Substitutions in a minibinder against a Prp3 domain protein

The target is the small nuclear ribonucleoprotein Prp3 C-terminal domain-containing protein from Spiruromorpha.

Target sequence: MIFLTWEFQNFVDDEVVVSKVSKQPSDENDVKYARFWIYSHHIYDKIKRKIIDDTANALHLNGFFCSGKPGVIIVEGLRKDCDRFWEQIRTLTWKRITLRHNEEYADSSFLRLGKFREIHFSRVEYLSELKKELVKADLEYGFTLLLNL

Starting binder sequence: SLSRAERMLIQLNAAIGILNALMEEEEEEEGNEEEEEEEEEEELAGMTAEELDDYVDRLMEEYQRLLRAQ

This is the structural model for those sequences.
């Protein structure tokens, strides 16, 4: 009978059951915070911009994005929420979108950005304004990471 | 005296600015009475949005290569 196989799996190998209590990770709560650095070839579409904003705010993430070429999205908050944001956003139709860098922290004191919003940079100094915004947040190193410099 | 990388960045920003303005106009429908008086913009005036997008891609790649070589 095939159903005995299912019961066998649940009763797998009781001899290693207590091998080390090594499988007792539950008390090691490892709540992490993160900052994700996302680069897109471009972001122009109004629907995508709304989805980015709504998704980040529904997940209570901090950060910002700028629409244009290149498109840039920076989110920070709980690592699990950053992961969920990325998994949702990457399913949209993009010419190219990349998670260029991610950072992980033990607590929220390392977060640098406020409530997630779209920032509209000057057309004339788009990249320079992006860098300036990062400098204000003490995140200048991220400019290199985003542009793959 | 500007470095080669700084000159490239200026050129890149200018091209990006024109492209982004072009793409955003499709969303708002502004009347266009502009003149082609700016010298740098005149170099790009004959480009379609697709051609300009490709041009920006090439400038970005070259800029990145220049900075990595330092």
């Amino acid at each position: 009978m095939i159903f005995l196989t299912w019961e066998f799996q649940n009763f797998v190998d009781d001899e290693v059951v207590v091998s080390k209590v090594s499988k007792q990770p539950s008390d090691e709560n490892d709540v992490k915070y993160a900052r994700f650095w996302i680069y897109s070839h471009h972001i122009y579409d109004k629907i995508k911009r709304k989805i980015i904003d709504d998704t980040a705010n529904a997940l209570h993430l901090n950060g910002f994005f700028c629409s244009g070429k290149p498109g840039v999205i920076i989110v920070e908050g709980l690592r699990k929420d950053c992961d969920r944001f990325w998994e949702q956003i990457r399913t949209l139709t993009w010419k190219r979108i990349t998670l260029r860098h991610n950072e992980e922290y033990a607590d929220s004191s390392f977060l640098r950005l406020g409530k997630f919003r779209e920032i509209h940079f000057s057309r004339v100094e788009y990249l320079s304004e992006l860098k300036k915004e990062l400098v204000k947040a003490d995140l200048e190193y991220g400019f290199t990471l985003l542009l793959n410099l | 005296s500007l470095s080669r990388a700084e000159r490239m960045l200026i050129q890149l920003n200018a091209a990006i600015g024109i492209l982004n303005a072009l793409m955003e106009e499709e969303e708002e429908e502004e009347g266009n009475e502009e003149e082609e008086e700016e010298e740098e913009e005149e170099e790009l005036a004959g480009m379609t949005a697709e051609e300009l997008d490709d041009y920006v891609d090439r400038l970005m790649e070259e800029y990145q290569r220049l900075l990595r070589a330092q």

All structures and outcomes here are computed rather than measured, with each change judged by how a structure prediction model scores the interface.

Step 1. What happens when the starting binder, the initial template, takes arginine in place of Ile16, threonine in place of Glu27 and leucine in place of Asp57?

Prediction: The combination is expected to hurt, so the template stays. Neither design can be placed reliably on the target, which leaves no contacts to explain the difference.

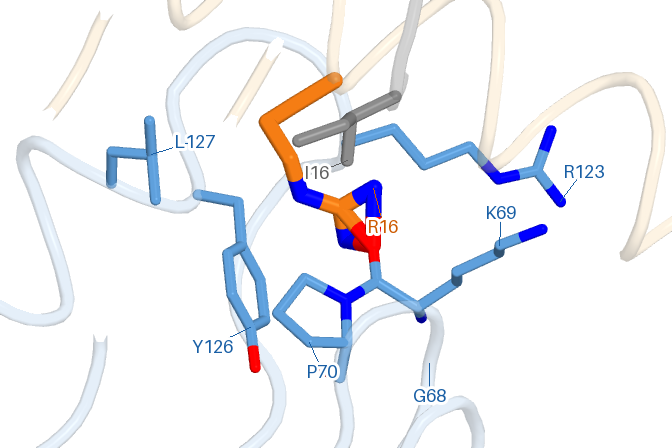
Arginine (new, orange) in place of binder Ile16 (old, gray), with target residues in blue, including Lys69, Tyr126 and Leu127. In every panel, a dashed line is a polar contact in that particular model; the text goes by what most predictions agree on, which may be fewer bonds.

Step 2. How does the binder fare with methionine in place of Leu67, in its second helix?

Prediction: Predicted binding is far stronger, and this design becomes the template. The binder now has a well-defined position, with its Met67 resting against target Leu149. The longer, more flexible methionine may fit that nonpolar side chain better, though one contact hardly explains so large a gain.

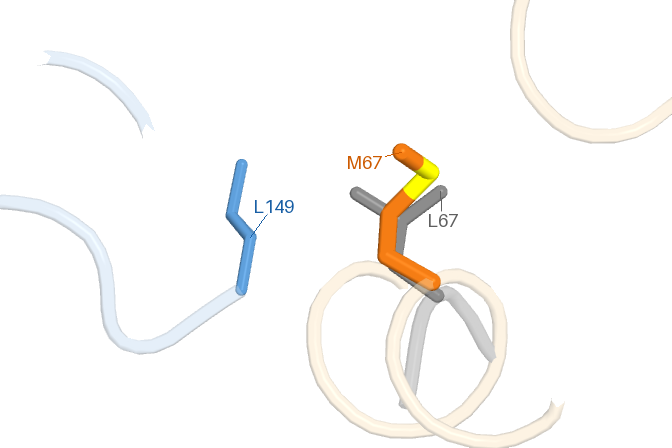
Methionine in place of binder Leu67, with target Leu149.

Step 3. What follows from glutamate in place of both Ala21 and Met23, plus glutamine in place of Glu27, all in the binder's first helix?

Prediction: The variant is inferior by the score and is dropped. Binder positions 21 and 23 still meet target Arg123 and Tyr44, respectively. Binder Gln27 lies against target Tyr44 and Lys46, which the glutamate only grazes, and binder Asp53 gains a salt bridge to target Lys95. These contacts do not explain the decline.

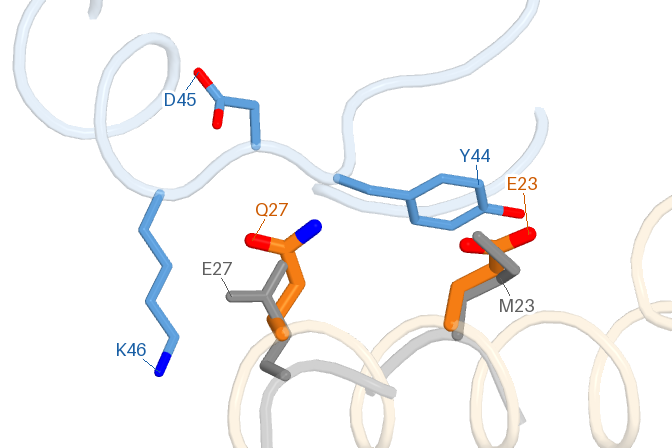
Glutamine in place of binder Glu27 and glutamate in place of Met23, with target Tyr44, Asp45 and Lys46.

Step 4. What is the effect on the binder of glycine in place of Leu19, glutamine in place of Glu27 and threonine in place of Val56?

Prediction: Predicted binding is weaker, and the template stands. Binder Gly19 loses the leucine's contact with target Lys69, although Thr56 still reaches that lysine. Binder Gln27 has no lasting partner, and Asn20 loses its hydrogen bond to target Tyr44. Glycine may cost both packing and helix stability.

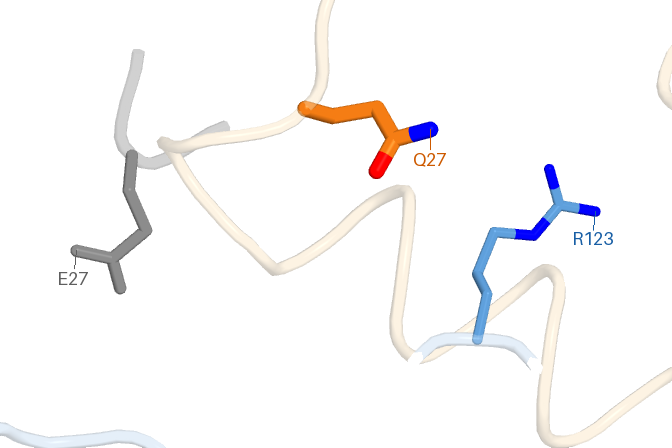
Glutamine in place of binder Glu27, with target Arg123.

Step 5. What if the binder's first helix carries glutamine in place of Asn13, serine in place of Ala15 and glutamine in place of Glu27?

Prediction: This is expected to help greatly, and all three substitutions enter the template. Binder Asn13 already touches target Glu125 and hydrogen-bonds to Ser128 and the Leu127 backbone. Gln13, one carbon longer, keeps these contacts, adds packing against target Leu127 and also bonds to the backbone of target Tyr126 and Ser128. Binder Gln27 settles against target Tyr44 and bonds to the Lys46 backbone, while binder position 15 stays out of contact. The amides plausibly suit these exposed backbone groups, but their separate contributions are unknown.

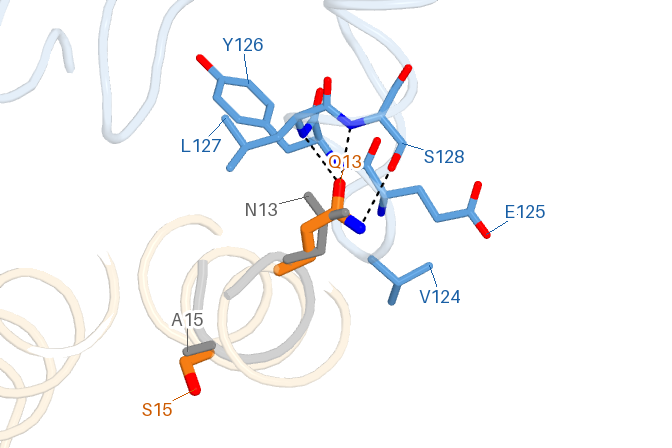
Glutamine in place of binder Asn13 and serine in place of Ala15, with target Val124 through Ser128.

Step 6. How does the binder respond to alanine in place of Gln13, valine in place of Ile16, glycine in place of Ala21 and leucine in place of Asp53?

Prediction: The set is predicted to be very harmful and is discarded. No dependable bound arrangement emerges. Alanine cannot make the side-chain hydrogen bonds of binder Gln13, and leucine cannot reproduce the salt bridge from binder Asp53 to target Lys69. Either loss could matter, as could thinner packing at binder positions 16 and 21.

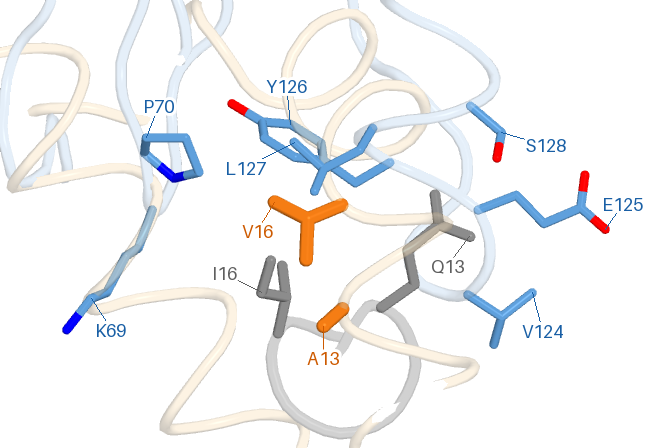
Alanine in place of binder Gln13 and valine in place of Ile16, with target Lys69, Pro70 and Val124 through Ser128.

Step 7. What comes of giving the binder lysine in place of Leu9, aspartate in place of Gly17 and histidine in place of Arg68?

Prediction: Predicted binding is far weaker, so nothing carries forward. In the template, binder Leu9 leans on target Leu127, Gly17 skims target Arg123, and Arg68 touches target Leu149 while bonding to the Asn148 backbone. The variant's placement is uncertain, but a charge beside nonpolar Leu127 and histidine's shorter reach are possible costs.

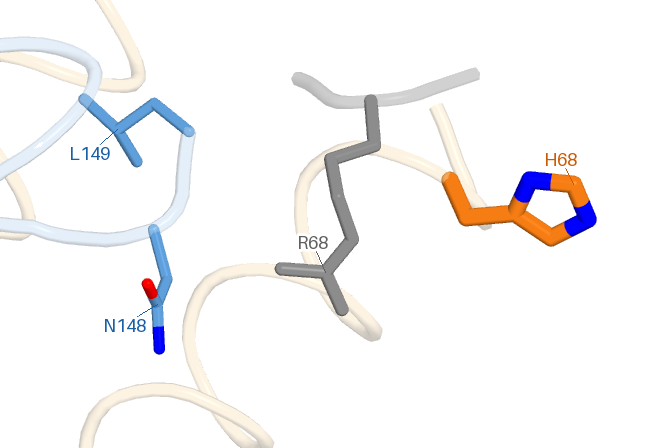
Histidine in place of binder Arg68, with target Asn148 and Leu149.

Step 8. How does a binder with valine in place of Ile16, lysine in place of Glu24, glutamine in place of Glu28 and leucine in place of Arg68 compare?

Prediction: It is far inferior by the score and is set aside, with no trustworthy position on the target. Binder Glu24 forms a salt bridge with target Arg123 in the template, so lysine probably turns attraction into repulsion. Valine also offers less surface than binder Ile16 to target Tyr126 and Leu127, and leucine lacks arginine's hydrogen-bonding tip.

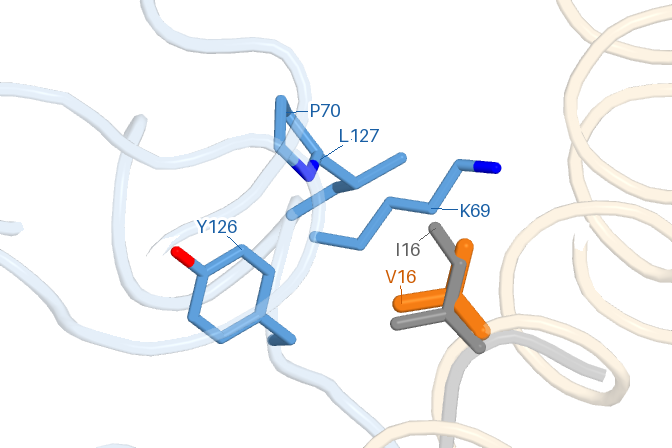
Valine in place of binder Ile16, with target Lys69, Pro70, Tyr126 and Leu127.

Step 9. What about valine in place of Leu12 and leucine in place of both Gly17 and Ala21, along the binder's first helix?

Prediction: These are expected to hurt badly, and the template remains. The complex is no longer well defined. Valine may fall short of target Leu127, which binder Leu12 touches, while the new leucines may crowd target Arg123, where the template presents small residues.

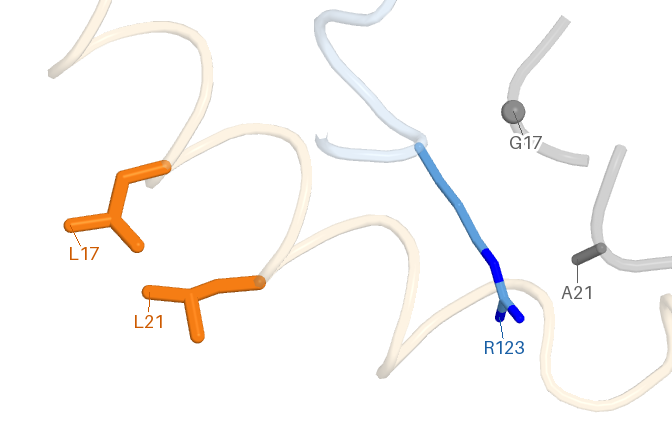
Leucine in place of binder Gly17 and Ala21, with target Arg123.

Step 10. What results when the binder has phenylalanine in place of Leu9, alanine in place of Gly17, methionine in place of Asn20 and glycine in place of Glu36?

Prediction: The design is superior by the score and becomes the template. Binder Met20 gives up the asparagine's hydrogen bonds to target Tyr44 and the Lys69 backbone, keeps contact with target Gly68 and extends to Arg123 and Tyr126. Binder Phe9 retains target Leu127 as its partner, Ala17 brushes target Arg123 and Val124, and position 36, in the binder's loop, remains unengaged. Broader nonpolar packing, perhaps with a steadier helix from alanine, seems to outweigh the losses. These also include binder Gln13's packing against target Leu127, binder Met60's against target Pro70, and binder Asp53's backbone hydrogen bond with target Lys69.

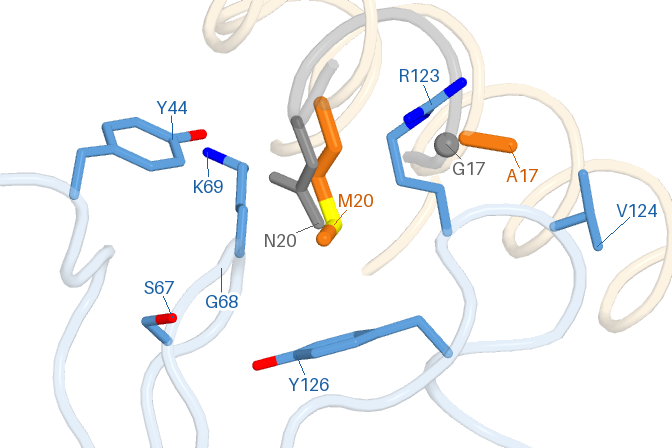
Methionine in place of binder Asn20 and alanine in place of Gly17, with target Tyr44, Gly68, Lys69, Arg123, Val124 and Tyr126.

Step 11. What do glutamate in place of both Ala21 and Met23, and alanine in place of Asp54, do for the binder?

Prediction: They are predicted to be harmless, with no real gain, so the template is kept. The glutamates preserve contact with target Arg123 and Tyr44, binder Ala17 meets that arginine more fully, and binder position 54 has no regular partner. Positions 21 and 23 may be exposed enough to accept charge.

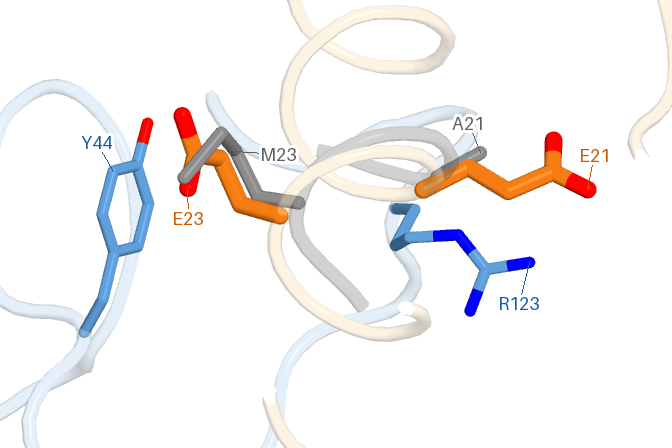
Glutamate in place of binder Ala21 and Met23, with target Tyr44 and Arg123.

Step 12. Where does the binder stand with glutamine in place of both Ile16 and Met60, valine in place of Gln27 and phenylalanine in place of Tyr63?

Prediction: Its predicted binding is much weaker, and the variant is dropped. Binder Gln16 keeps target Leu127 but loses Tyr126, and binder Val27 lacks the glutamine's hydrogen bond, which in this template goes to the target Tyr44 backbone. Binder Phe63 still meets target Leu149. New hydrogen bonds from binder Gln60 to target Tyr39, and from binder Gln13 to the target Tyr126 backbone, apparently cannot compensate.

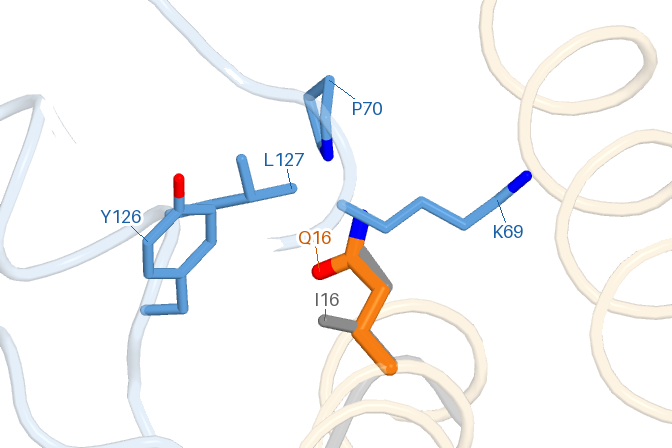
Glutamine in place of binder Ile16, with target Lys69, Pro70, Tyr126 and Leu127.

Step 13. What is expected from glutamate in place of Met23, leucine in place of Glu26 and threonine in place of Val56 in the binder?

Prediction: Predicted binding is about the same, and the template holds. Binder Glu23 stays against target Tyr44, and position 26 finds no partner with either side chain. Binder Thr56 maintains contact with target Lys69, probably because threonine shares valine's branched shape.

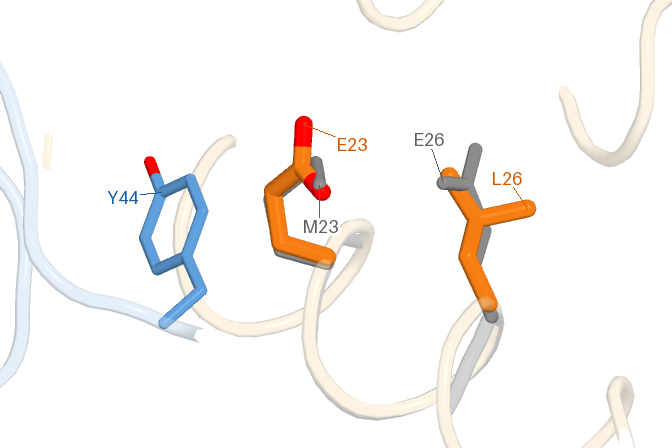
Glutamate in place of binder Met23 and leucine in place of Glu26, with target Tyr44.

Step 14. How does the binder do with leucine in place of both Gln13 and Met23, tryptophan in place of Ala17 and threonine in place of Asp53?

Prediction: The changes are predicted to be severely harmful, and none is retained. With the binder's position unresolved, the causes can only be inferred. Leucine removes the Gln13 amide that bonds to target Leu127 and Ser128, and threonine forfeits salt bridges to target Lys69 and Lys95. Tryptophan may also be too bulky beside target Arg123 and Val124.

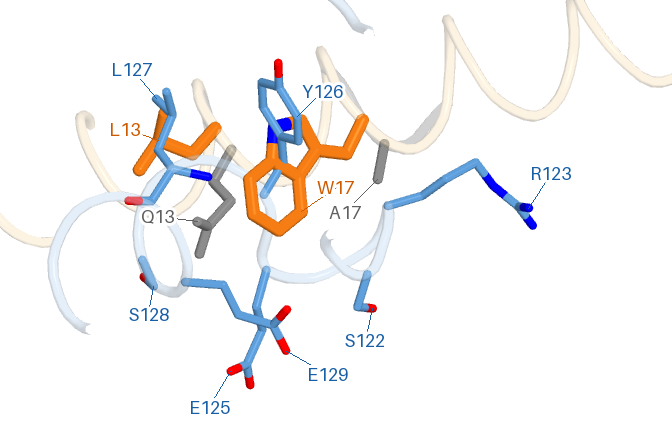
Leucine in place of binder Gln13 and tryptophan in place of Ala17, with target Arg123 and Glu125 through Glu129.

Step 15. What happens with isoleucine in place of both Phe9 and Ala21, and arginine in place of Met20, in the binder's first helix?

Prediction: By the score, this variant is far inferior, and it is left behind. It has no reliable placement. Binder Met20 nestles among target Gly68, Arg123 and Tyr126, so arginine there could bring like charges together. The branched isoleucines might also disturb packing against target Leu127 and Arg123.

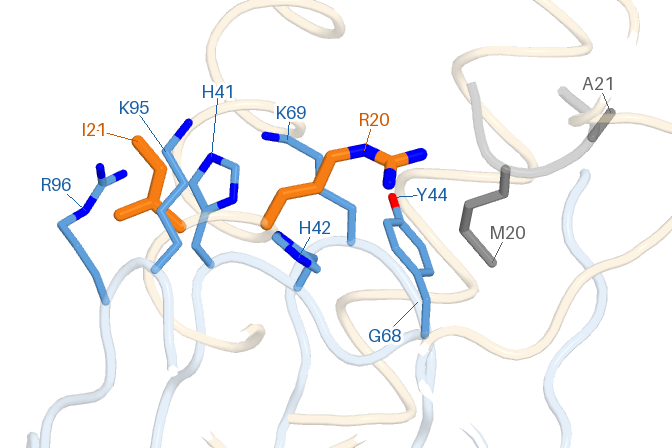
Arginine in place of binder Met20 and isoleucine in place of Ala21, with target residues including Tyr44, Gly68 and Lys69.

Step 16. What does aspartate in place of binder Leu12 do by itself?

Prediction: It is expected to hurt greatly, so leucine stays. Binder Leu12 lies against target Leu127, whereas the variant cannot be positioned with any certainty. The loss belongs to this one substitution, most likely because a short, charged side chain is a poor partner for a hydrophobic one.

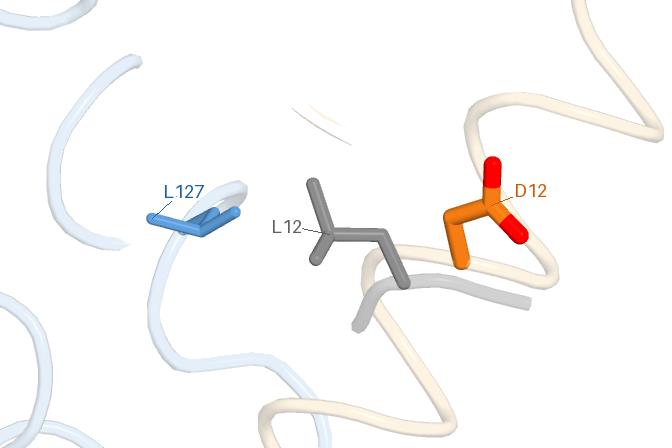
Aspartate in place of binder Leu12, with target Leu127.

Step 17. What if the binder takes glutamate in place of Met23, proline in place of Glu39 and alanine in place of Asp54?

Prediction: The result is roughly level by the score, leaving the template as it is. Binder Glu23 again preserves contact with target Tyr44. Position 39 in the binder's loop and position 54 in its second helix make no lasting contact before or after, which may explain their tolerance.

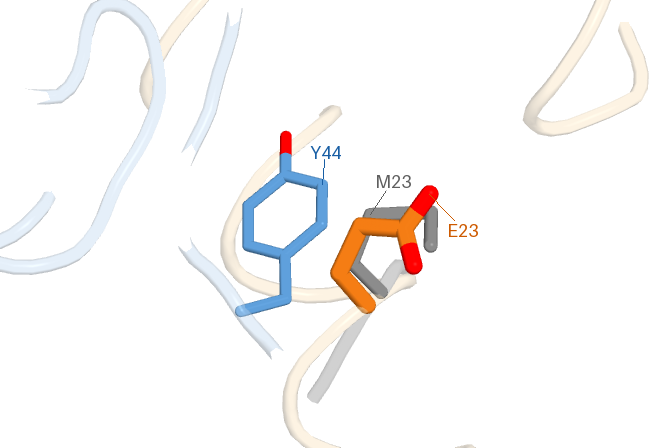
Glutamate in place of binder Met23, with target Tyr44.

Step 18. How is the binder affected by glutamate in place of both Arg4 and Ala21, valine in place of Ile18 and glutamine in place of Met23?

Prediction: The set is expected neither to help nor to hurt, and is not adopted. Binder positions 4 and 18 do not engage the target. Binder Glu21 and Gln23 take over the contacts with target Arg123 and Tyr44, suggesting that neither contact depends on one particular side chain.

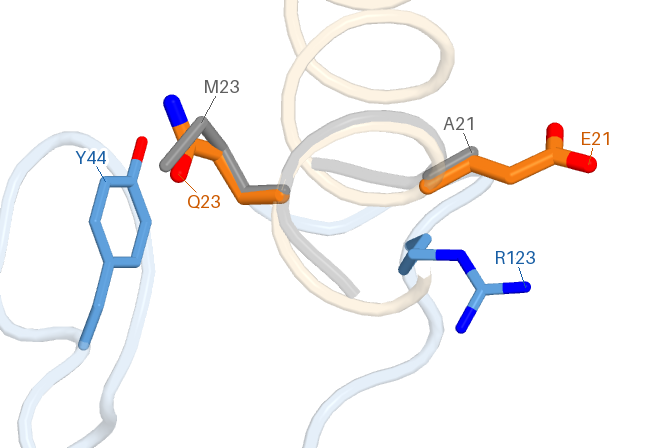
Glutamate in place of binder Ala21 and glutamine in place of Met23, with target Tyr44 and Arg123.

Step 19. What follows when the binder carries serine in place of both Gln13 and Asp53, tryptophan in place of Leu19 and histidine in place of Arg68?

Prediction: Predicted binding is far weaker, and the template is unchanged. Binder Ser13 only grazes target Leu127, without the glutamine's hydrogen bonds, and binder Ser53 trades the salt bridges to target Lys69 and Lys95 for a hydrogen bond to Lys69. Binder His68 still holds target Asn148 and Leu149, while Trp19 spreads onto target His42 and Gly68, and Phe9 reaches target Phe143. The added packing appears unable to replace the lost polar contacts.

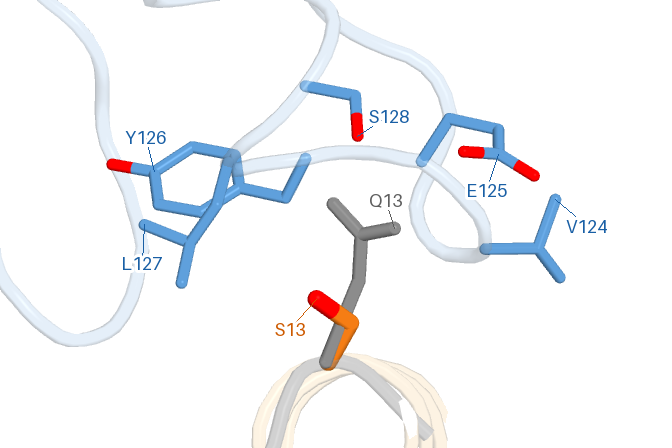
Serine in place of binder Gln13, with target Val124 through Ser128.

The best design overall comes from step 10. It is far superior to the start by the score and has a confidently modelled interface. Its new residues are Phe9, Gln13, Ser15, Ala17, Met20, Gln27, Gly36 and Met67.

Final binder sequence: SLSRAERMFIQLQASIAILMALMEEEQEEEGNEEEGEEEEEEELAGMTAEELDDYVDRLMEEYQRLMRAQ

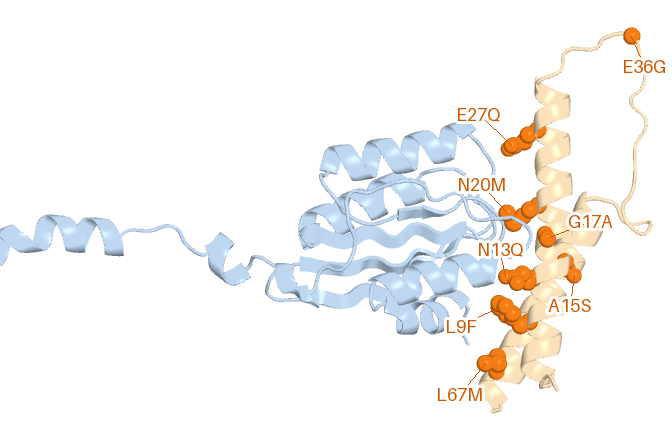
The final complex, with the target pale blue, the binder pale orange and side chains that differ from the start as orange spheres.

On the binder's first helix, the predictions favor hydrophobic side chains at positions 9, 12, 16 and 20, which together cover target Tyr126 and Leu127. They also favor glutamine at 13 to bond with target Leu127 and Ser128, a small residue at 17, leucine at 19 against target Lys69, glutamate at 24 opposite target Arg123, and glutamine at 27 for the target backbone near Tyr44.

On the second helix, the favored design pairs binder Asp53 with target Lys69 and Lys95, and binder Asp57 with target Lys69 and His41. Binder Tyr63, Gln64, Met67 and Arg68 grip the target from Leu147 to Leu149. Binder positions 21 and 23 accept glutamate in the final template, and position 56 accepts threonine.

The predictions argue against charge or polarity facing target Leu127 from binder positions 9, 12 and 16, bulk at 17, positive charge at 20 or 24, and loss of the amide at 13 or the acid at 53. Only the benefit of Met67 and the cost of Asp12 are isolated by single substitutions; the other preferences are inferred from combined changes and modelled contacts.